# Mutations in a minibinder designed against purine nucleoside phosphorylase

The target is purine nucleoside phosphorylase from Candidatus Falkowbacteria.

Target sequence: MIVKGISQKKHGSMKLFADGKNDKNREQFFSSLGFEKSRVVSAGIVHGESIATVGVADGGKIIPDVDGLTTDETNLLLTVTVADCLPLYFWNEAKRVVGIAHAGWRGVAKNIVGRMVSVLQSEYGCEPGTIRAEVGPHIQICHFAVGADLISKFGRRDILYRQGSAYLNLSAIVAKQLAQVGVREVTIRNECTYCLENDYFSFRRDQPHEIEAMVAYIGMT

Starting binder sequence: GAEHLEKMTKRNPKDAIEHILYMLDSGADPEIIRRHAKVFVRAAGPEDVERFLKILKNLDVEIDLKD

Computed backbone of the complex, before any changes:
């Protein structure tokens, strides 16, 4: 059984702070999914493309300096925090493997997608055509306005120009990257974290003094 | 603003680094990012500054930290 999803505002912020500010929100939410905190692994996000393979011994830990996690262990919940960036879910039912990644535009440009598929192949023997992928709720093209520095990194067909502003479609780029590495079963969620202010935190919309974030998760039971 | 980042840096420098990384990914105004980075470098200890600069290098980010 695959357990995957994302928290909402009603669950409180899930942002990891050194002082444990949101630990009660996180523990309550994971408990509602059937996971004790000792069975939850968190990525220590640095907005790059590094992926770690983890197991039961990593339960309850924050894995430093990675933006994605993979495991073949049951009853281990993999998590990333997001607030507009793309949560990417990966699973292979035959090999019983799951993965999750946080992908901002820099991680996409550095090909975290290809990195994840490479790890699933090399560490677990997953053939790309048997891998399923999903892009969760994120800031969509309707609100992800970008400047010249981002425009130079991506092709014109992924950019919508409207009323003097440029908007970037990160999920379309991810879909192309998935296709290029042979992943055919891809779902892209339509929920825009900026638009859906009652449901999701958005760093771009709210410009908070302290980050507020959802937790995206995947695990096997 | 930048004043809040200074307090965050003195309390928890790793949290301040993450905040600046969120600003970079959200496409915030480069001058606002520069001011936050300068406040961080001034307020953080040398090990945390070194970690911050290493992360930026790995992300191919250059920020002018001169006064």
């Amino acid at each position: 059984m695959i357990v995957k999803g994302i928290s909402q505002k009603k669950h409180g912020s899930m942002k990891l702070f050194a002082d444990g500010k949101n630990d009660k929100n996180r523990e309550q939410f994971f408990s509602s999914l059937g996971f004790e905190k000792s069975r939850v692994v968190s990525a220590g996000i640095v907005h790059g493309e590094s992926i770690a393979t983890v197991g039961v011994a990593d339960g309850g830990k924050i894995i430093p300096d990675v933006d994605g996690l993979t495991t073949d262990e049951t009853n281990l919940l993999l998590t990333v925090t997001v607030a507009d960036c793309l949560p990417l879910y990966f699973w292979n039912e035959a090999k019983r493997v799951v993965g999750i990644a946080h992908a901002g535009w820099r991680g996409v440009a550095k090909n975290i997608v290809g990195r994840m598929v490479s790890v699933l192949q090399s560490e677990y023997g997953c053939e790309p055509g048997t891998i399923r992928a999903e892009v969760g709720p994120h800031i969509q093209i309707c609100h992800f306005a970008v400047g010249a520095d981002l425009i130079s990194k991506f092709g014109r067909r992924d950019i919508l120009y409207r009323q003097g502003s440029a908007y970037l479609n990160l999920s379309a780029i991810v879909a192309k990257q998935l296709a290029q590495v042979g992943v055919r079963e891809v779902t892209i969620r339509n929920e825009c974290t900026y638009c859906l202010e009652n449901d999701y935190f958005s760093f771009r919309r709210d410009q908070p003094h302290e980050i507020e974030a959802m937790v995206a998760y995947i695990g096997m039971t | 603003g930048a004043e809040h980042l200074e307090k965050m840096t003195k309390r928890n420098p790793k949290d301040a680094i993450e905040h600046i990384l969120y600003m970079l990914d959200s496409g915030a105004d480069p001058e606002i990012i520069r001011r936050h980075a300068k406040v961080f470098v001034r307020a953080a200890g040398p090990e945390d500054v070194e970690r911050f600069l290493k992360i930026l290098k790995n992300l191919d980010v250059e920020i002018d930290l001169k006064d």

Every verdict on binding, like every structure described, comes from a computed model of the interface rather than from measurement.

(1) The first design combines M8→L in helix 1 with L24→I in helix 2, and is a poorer predicted binder than the starting sequence, which remains the template for further mutation. M8 only grazes the target's H209 and E210, and leucine grazes E210 alone. L24 lies at the edge of the target's W105 and R106, whereas isoleucine rests against R106 and hydrogen-bonds to W105 through its backbone. The binder's R11 also gains a salt bridge to the target's E210. These apparent gains do not explain the decline.

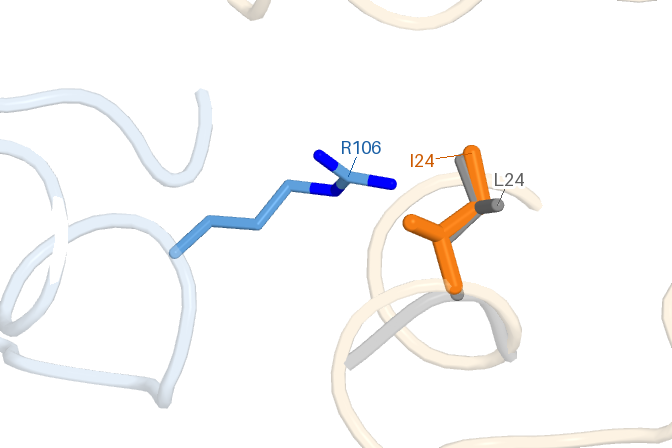
L24→I beside the target's R106, with the old side chain in gray, the new one in orange and the target in blue. The close-ups each come from a single predicted structure, whose polar contacts are dashed; the text counts only contacts that most of the models share.

(2) D25→N in helix 2, together with R51→S in helix 4, is strongly disfavored by the calculation. Asparagine keeps the aspartate's hydrogen bond and packing with the target's H47 and adds contact with R106, but it carries no charge. Serine, far shorter than arginine, gives up the salt bridge to the target's D65 and finds no lasting partner. Either lost charge could matter, and this design cannot separate them.

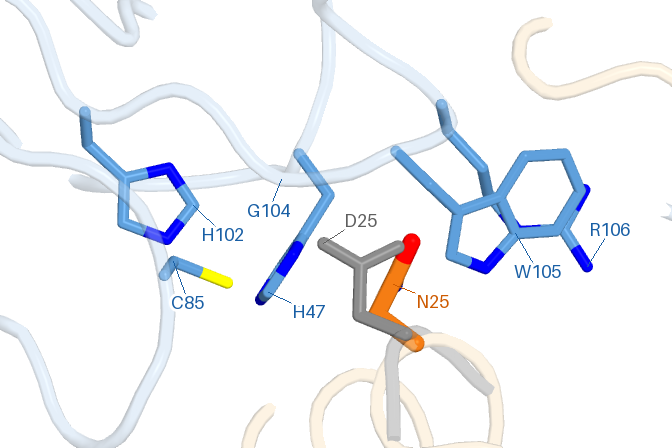
D25→N among the target's H47, C85, H102, G104, W105 and R106.

(3) Pairing D25→Y with N58→L in helix 4 is predicted to be very harmful. In the template, D25 hydrogen-bonds to the target's H47, and the backbone of N58 to the target's K110. The mutant cannot be placed reliably on the target, so its contacts are unknown. An aromatic ring may be too bulky for the aspartate's site, although the leucine could also contribute.

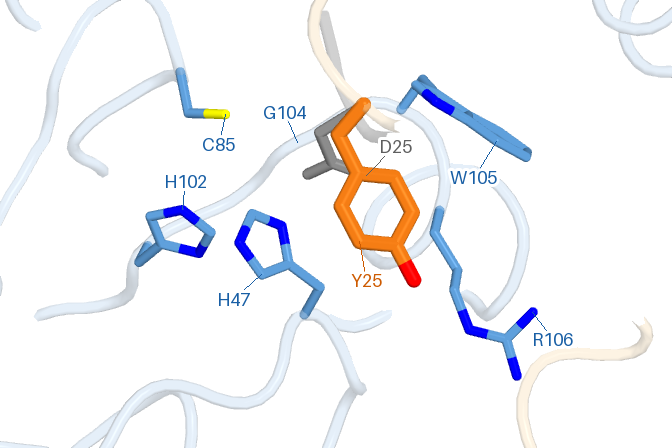
D25→Y with the target's H47, C85, H102, G104, W105 and R106.

(4) With N12→I in a loop and Y22→L in helix 2, the design is a much poorer predicted binder. Isoleucine preserves the contact of N12 with the target's A18 and extends it to D19. Leucine still lies against the target's F203 and I211 but, unlike tyrosine, does not reach H47. Nearby, the binder's H19 loses its packing against the target's H209 and I211. A looser fit along helix 2 is a plausible cause, though neither mutation is tested alone.

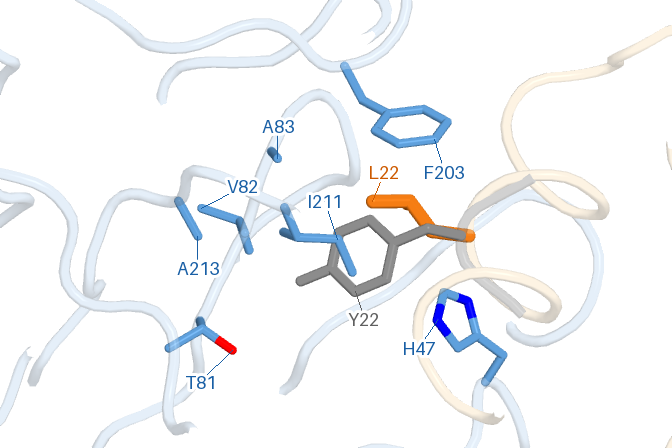
Y22→L with target residues including H47, A83, F203 and I211.

(5) The single mutation D15→E in helix 2 is computed to be unfavorable. Aspartate sits against the target's F17 and hydrogen-bonds to the backbone of A18, while glutamate keeps only the F17 contact. The binder's N12 and H19 also part from the target's A18 and I211, respectively, although its L24 gains a backbone hydrogen bond to the target's W105. Since the charge is unchanged, the extra methylene probably carries the carboxylate beyond the position that suits the A18 backbone.

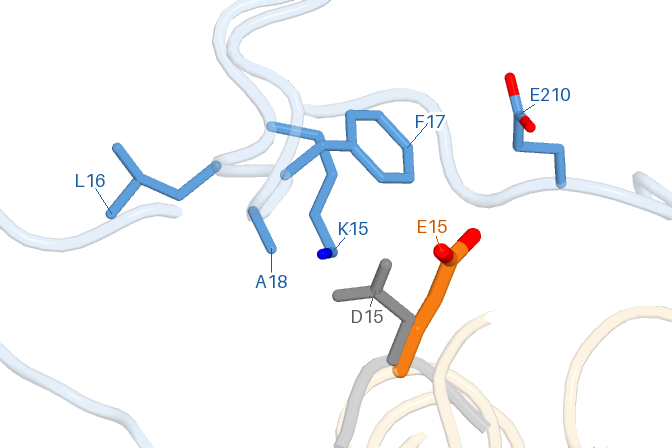
D15→E near the target's K15, L16, F17, A18 and E210.

(6) On its own, D25→N is predicted to be harmful. Here asparagine still touches the target's H47 but loses the hydrogen bond to it, instead packing against and hydrogen-bonding with the target's W105. The two side chains are nearly the same size, which suggests that the site prefers the charge or the paired acceptor oxygens of a carboxylate. The decline is smaller than in design 2, implying that R51→S adds a cost there.

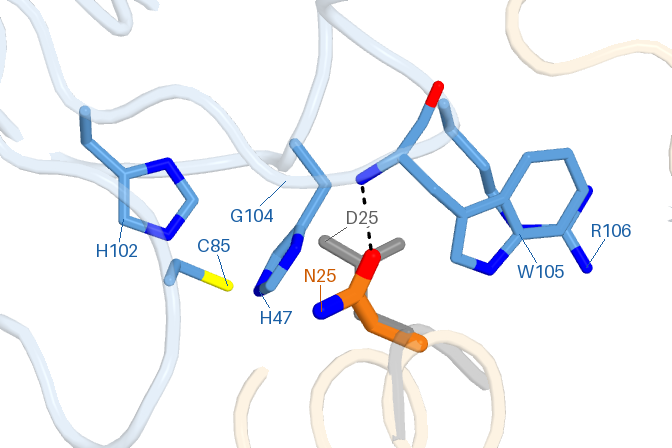
D25→N surrounded by the target's H47, C85, H102, G104, W105 and R106.

(7) G27→E, in the loop after helix 2, and R51→Y together give a better predicted binder, which becomes the template. Glycine has no side chain and only brushes the target's R204, whereas glutamate reaches out to hydrogen-bond with the backbone of the target's G147 and lie against L150. Tyrosine replaces the salt bridge to the target's D65 with a hydrogen bond and packing, retaining the partner that serine loses in design 2. The binder's S26 also gains a hydrogen bond to the target's R204. The benefit may come from widening the interface while keeping D65 engaged, but the credit belongs to the pair.

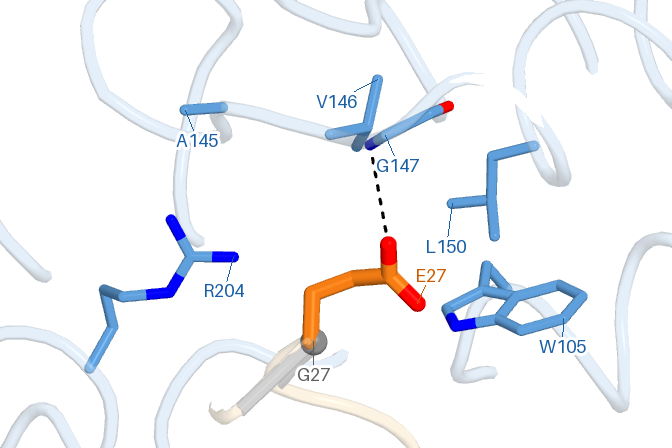
G27→E with the target's W105, A145, V146, G147, L150 and R204.

(8) The calculation strongly disfavors L59→P in helix 4, and the template is kept. Leucine packs against the target's H47, while proline makes no persistent contact. Helix 2 is affected as well: the binder's L24 loses its backbone hydrogen bond and packing with the target's R106 and bonds to W105 instead. The binder's D25 exchanges its salt bridge to R106 for packing against the target's R106 and C85. Proline lacks the amide hydrogen that a helix needs, so local distortion may compound the loss of the leucine.

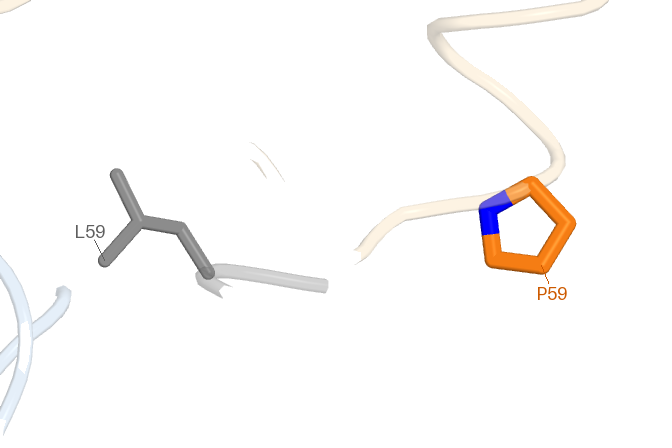
L59→P, with the old binder laid onto the new pose and no target residue near enough to be drawn.

(9) H19→Q in helix 2 is predicted to be harmless, but offers no advantage and is not carried forward. Histidine lies against the target's F203 and H209, whereas glutamine hydrogen-bonds to the target backbone at P208, H209 and I211. Elsewhere, the binder's H4 engages the target's E210, and its D15 forms a salt bridge with the target's K15. The new, mostly polar contacts appear to compensate for the lost ring packing.

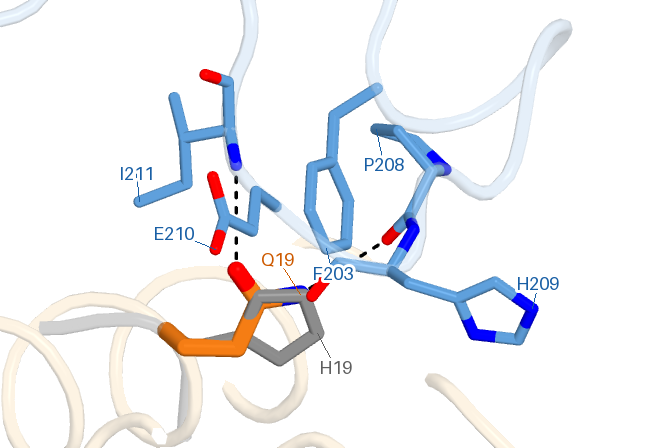
H19→Q beside the target's F203, P208, H209, E210 and I211.

(10) L24→M is computed to be neutral, so the template retains leucine. Both residues rest against the target's R106 and hydrogen-bond to it through their backbone. Methionine adds a backbone hydrogen bond to the target's W105, and the binder's E27 picks up contact with the target's V146. Because the hydrogen bonds at position 24 come from the main chain, a flexible hydrophobic side chain of similar size can probably serve equally well.

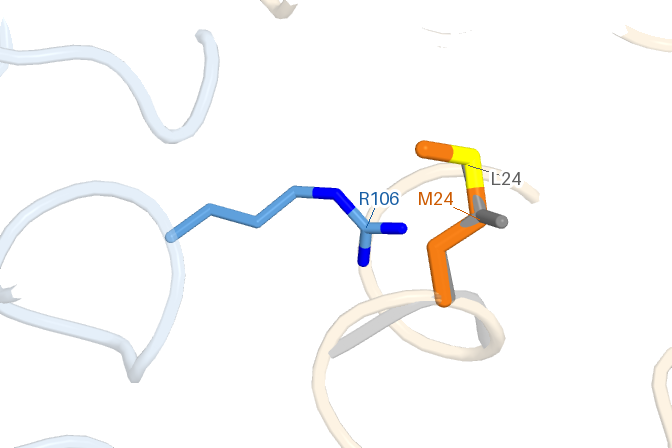
L24→M next to the target's R106.

(11) Y22→E is favored by the calculation and joins E27 and Y51 in the template. Glutamate preserves the tyrosine's packing against the target's F203 and I211, and replaces its packing against H47 with a hydrogen bond. Of the residues tried here, tyrosine and glutamate both reach H47, while the leucine of design 4 does not. This suggests that the position benefits from engaging the histidine, particularly through an acceptor. In addition, the binder's H4 gains a hydrogen bond and packing with the target's E210, and its D25 trades the salt bridge with the target's R106 for a hydrogen bond to that residue's backbone.

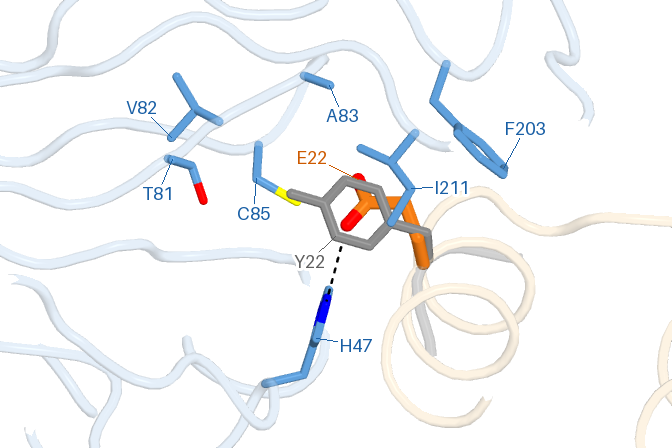
Y22→E among target residues including H47, C85, F203 and I211.

(12) S26→I, at the end of helix 2, leaves predicted binding about the same and is not adopted. Like serine, isoleucine touches the target's F203 and hydrogen-bonds to R204 through its backbone, and its larger side chain also meets the target's D84, C85 and R204. Other contacts shift in both directions: for example, the binder's L21 and E22 gain interactions with the target's H47, while its H4 loses the target's E210. The site seems to have room for more bulk without rewarding it.

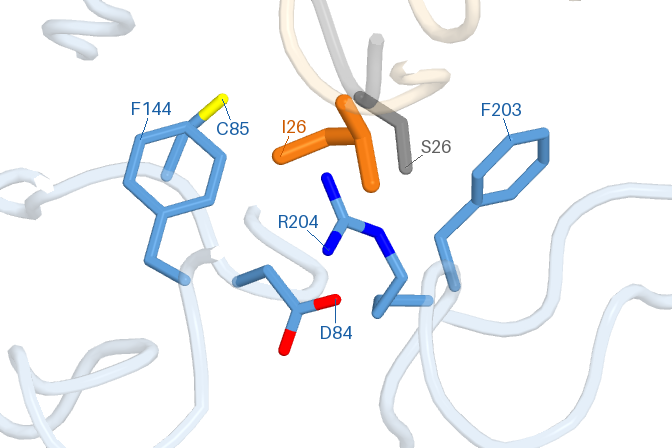
S26→I with the target's D84, C85, F144, F203 and R204.

(13) Combining E18→M and D25→I, both in helix 2, is computed to be highly unfavorable. Methionine forfeits the salt bridge to the target's K15 and only skims I45, V46 and I211. Isoleucine packs against the target's H47, W105 and R106 and keeps the main-chain bond to W105, but its side chain cannot reproduce the aspartate's hydrogen bonds to the backbone of W105 and R106. The binder's Y51 and V61 also lose packing against the target's D65 and R106, respectively. Hydrophobic contact appears a poor substitute for these polar interactions, though each mutation's share is unknown.

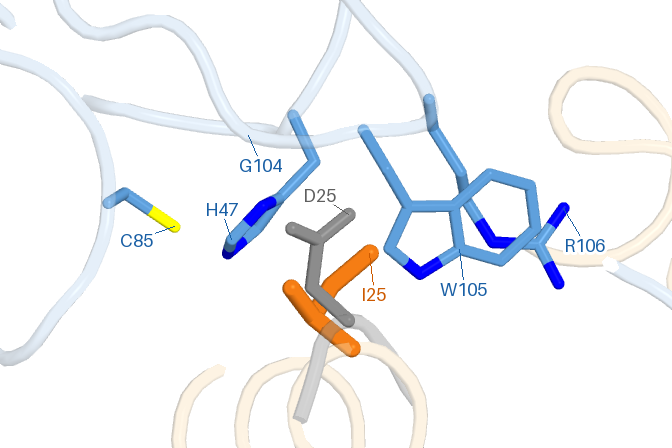
D25→I beside the target's H47, C85, G104, W105 and R106.

(14) The calculation neither favors nor disfavors R11→Q in helix 1, and the template stays as it is. Arginine forms a salt bridge with the target's E210, whereas glutamine has no stable partner on the target. The bridge therefore seems to contribute little, perhaps because the attraction barely repays the cost of drawing both charges away from water.

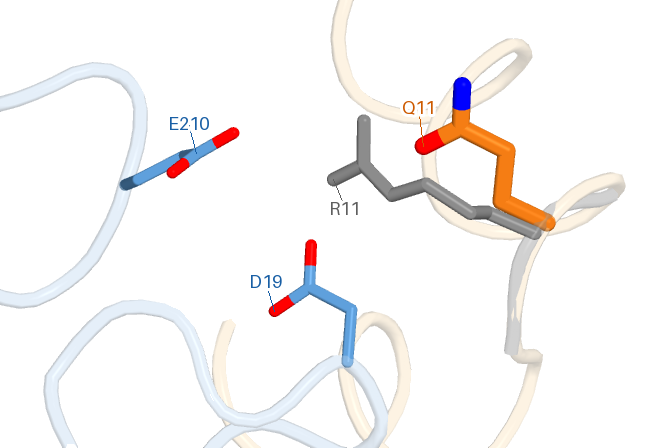
R11→Q near the target's D19 and E210.

(15) M23→D with D25→F, both in helix 2, yields a far poorer predicted binder. In the template, M23 lies against the target's F203, and D25 sits against the target's H47 and G104 while hydrogen-bonding to the backbone of W105 and R106. No dependable binding arrangement emerges for the mutant, so any explanation rests on these old contacts. One mutation would put a charge against an aromatic ring and the other a large ring in a polar site, and either could disrupt the interface.

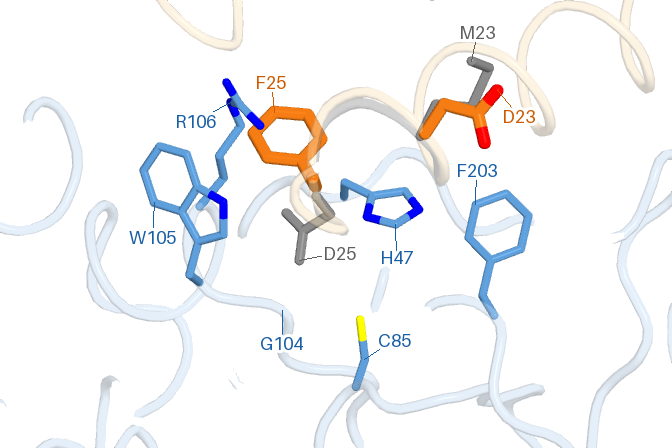
D25→F and M23→D, with the variant laid onto the earlier design's pose, beside the target's H47, C85, G104, W105, R106 and F203.

The best design overall is design 11, which carries Y22→E, G27→E and R51→Y. It is a far better predicted binder than the starting sequence, and its interface is modelled with confidence.

Final binder sequence: GAEHLEKMTKRNPKDAIEHILEMLDSEADPEIIRRHAKVFVRAAGPEDVEYFLKILKNLDVEIDLKD

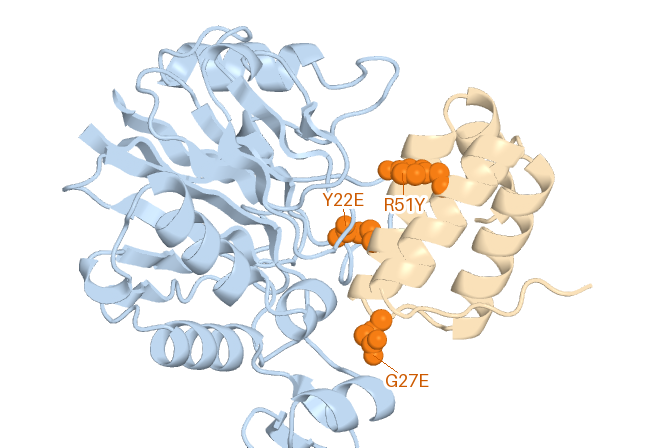
The whole final complex, with the target in pale blue, the binder in pale orange and the side chains that differ from the start as orange spheres.

The predictions favor a binder whose helix 2 carries the interface, with acidic side chains placed for specific polar contacts. Aspartate is preferred at position 25, against the target's H47 and the backbone of W105 and R106, and every design that replaces it fares worse. Position 22 does best with a glutamate that hydrogen-bonds to the target's H47 while touching F203 and I211, and position 15 prefers the shorter aspartate for the backbone of the target's A18. The best design also keeps E18 paired with the target's K15 and a hydrophobic M23 against the target's F203, although neither is tested alone.

Beyond that helix, the predictions favor E27 and Y51 as a pair, hydrogen-bonding to the target's G147 and D65, and leucine over proline at position 59. Binder positions 11, 19, 24 and 26 accept glutamine, glutamine, methionine and isoleucine, respectively, without predicted gain, so extra contacts alone are no sign of improvement. The changes to avoid are proline at position 59, a longer acid at 15 and neutral or bulky residues at 25, and probably also a charge at 23 or side chains at 22 and 51 too short to reach the target's H47 and D65.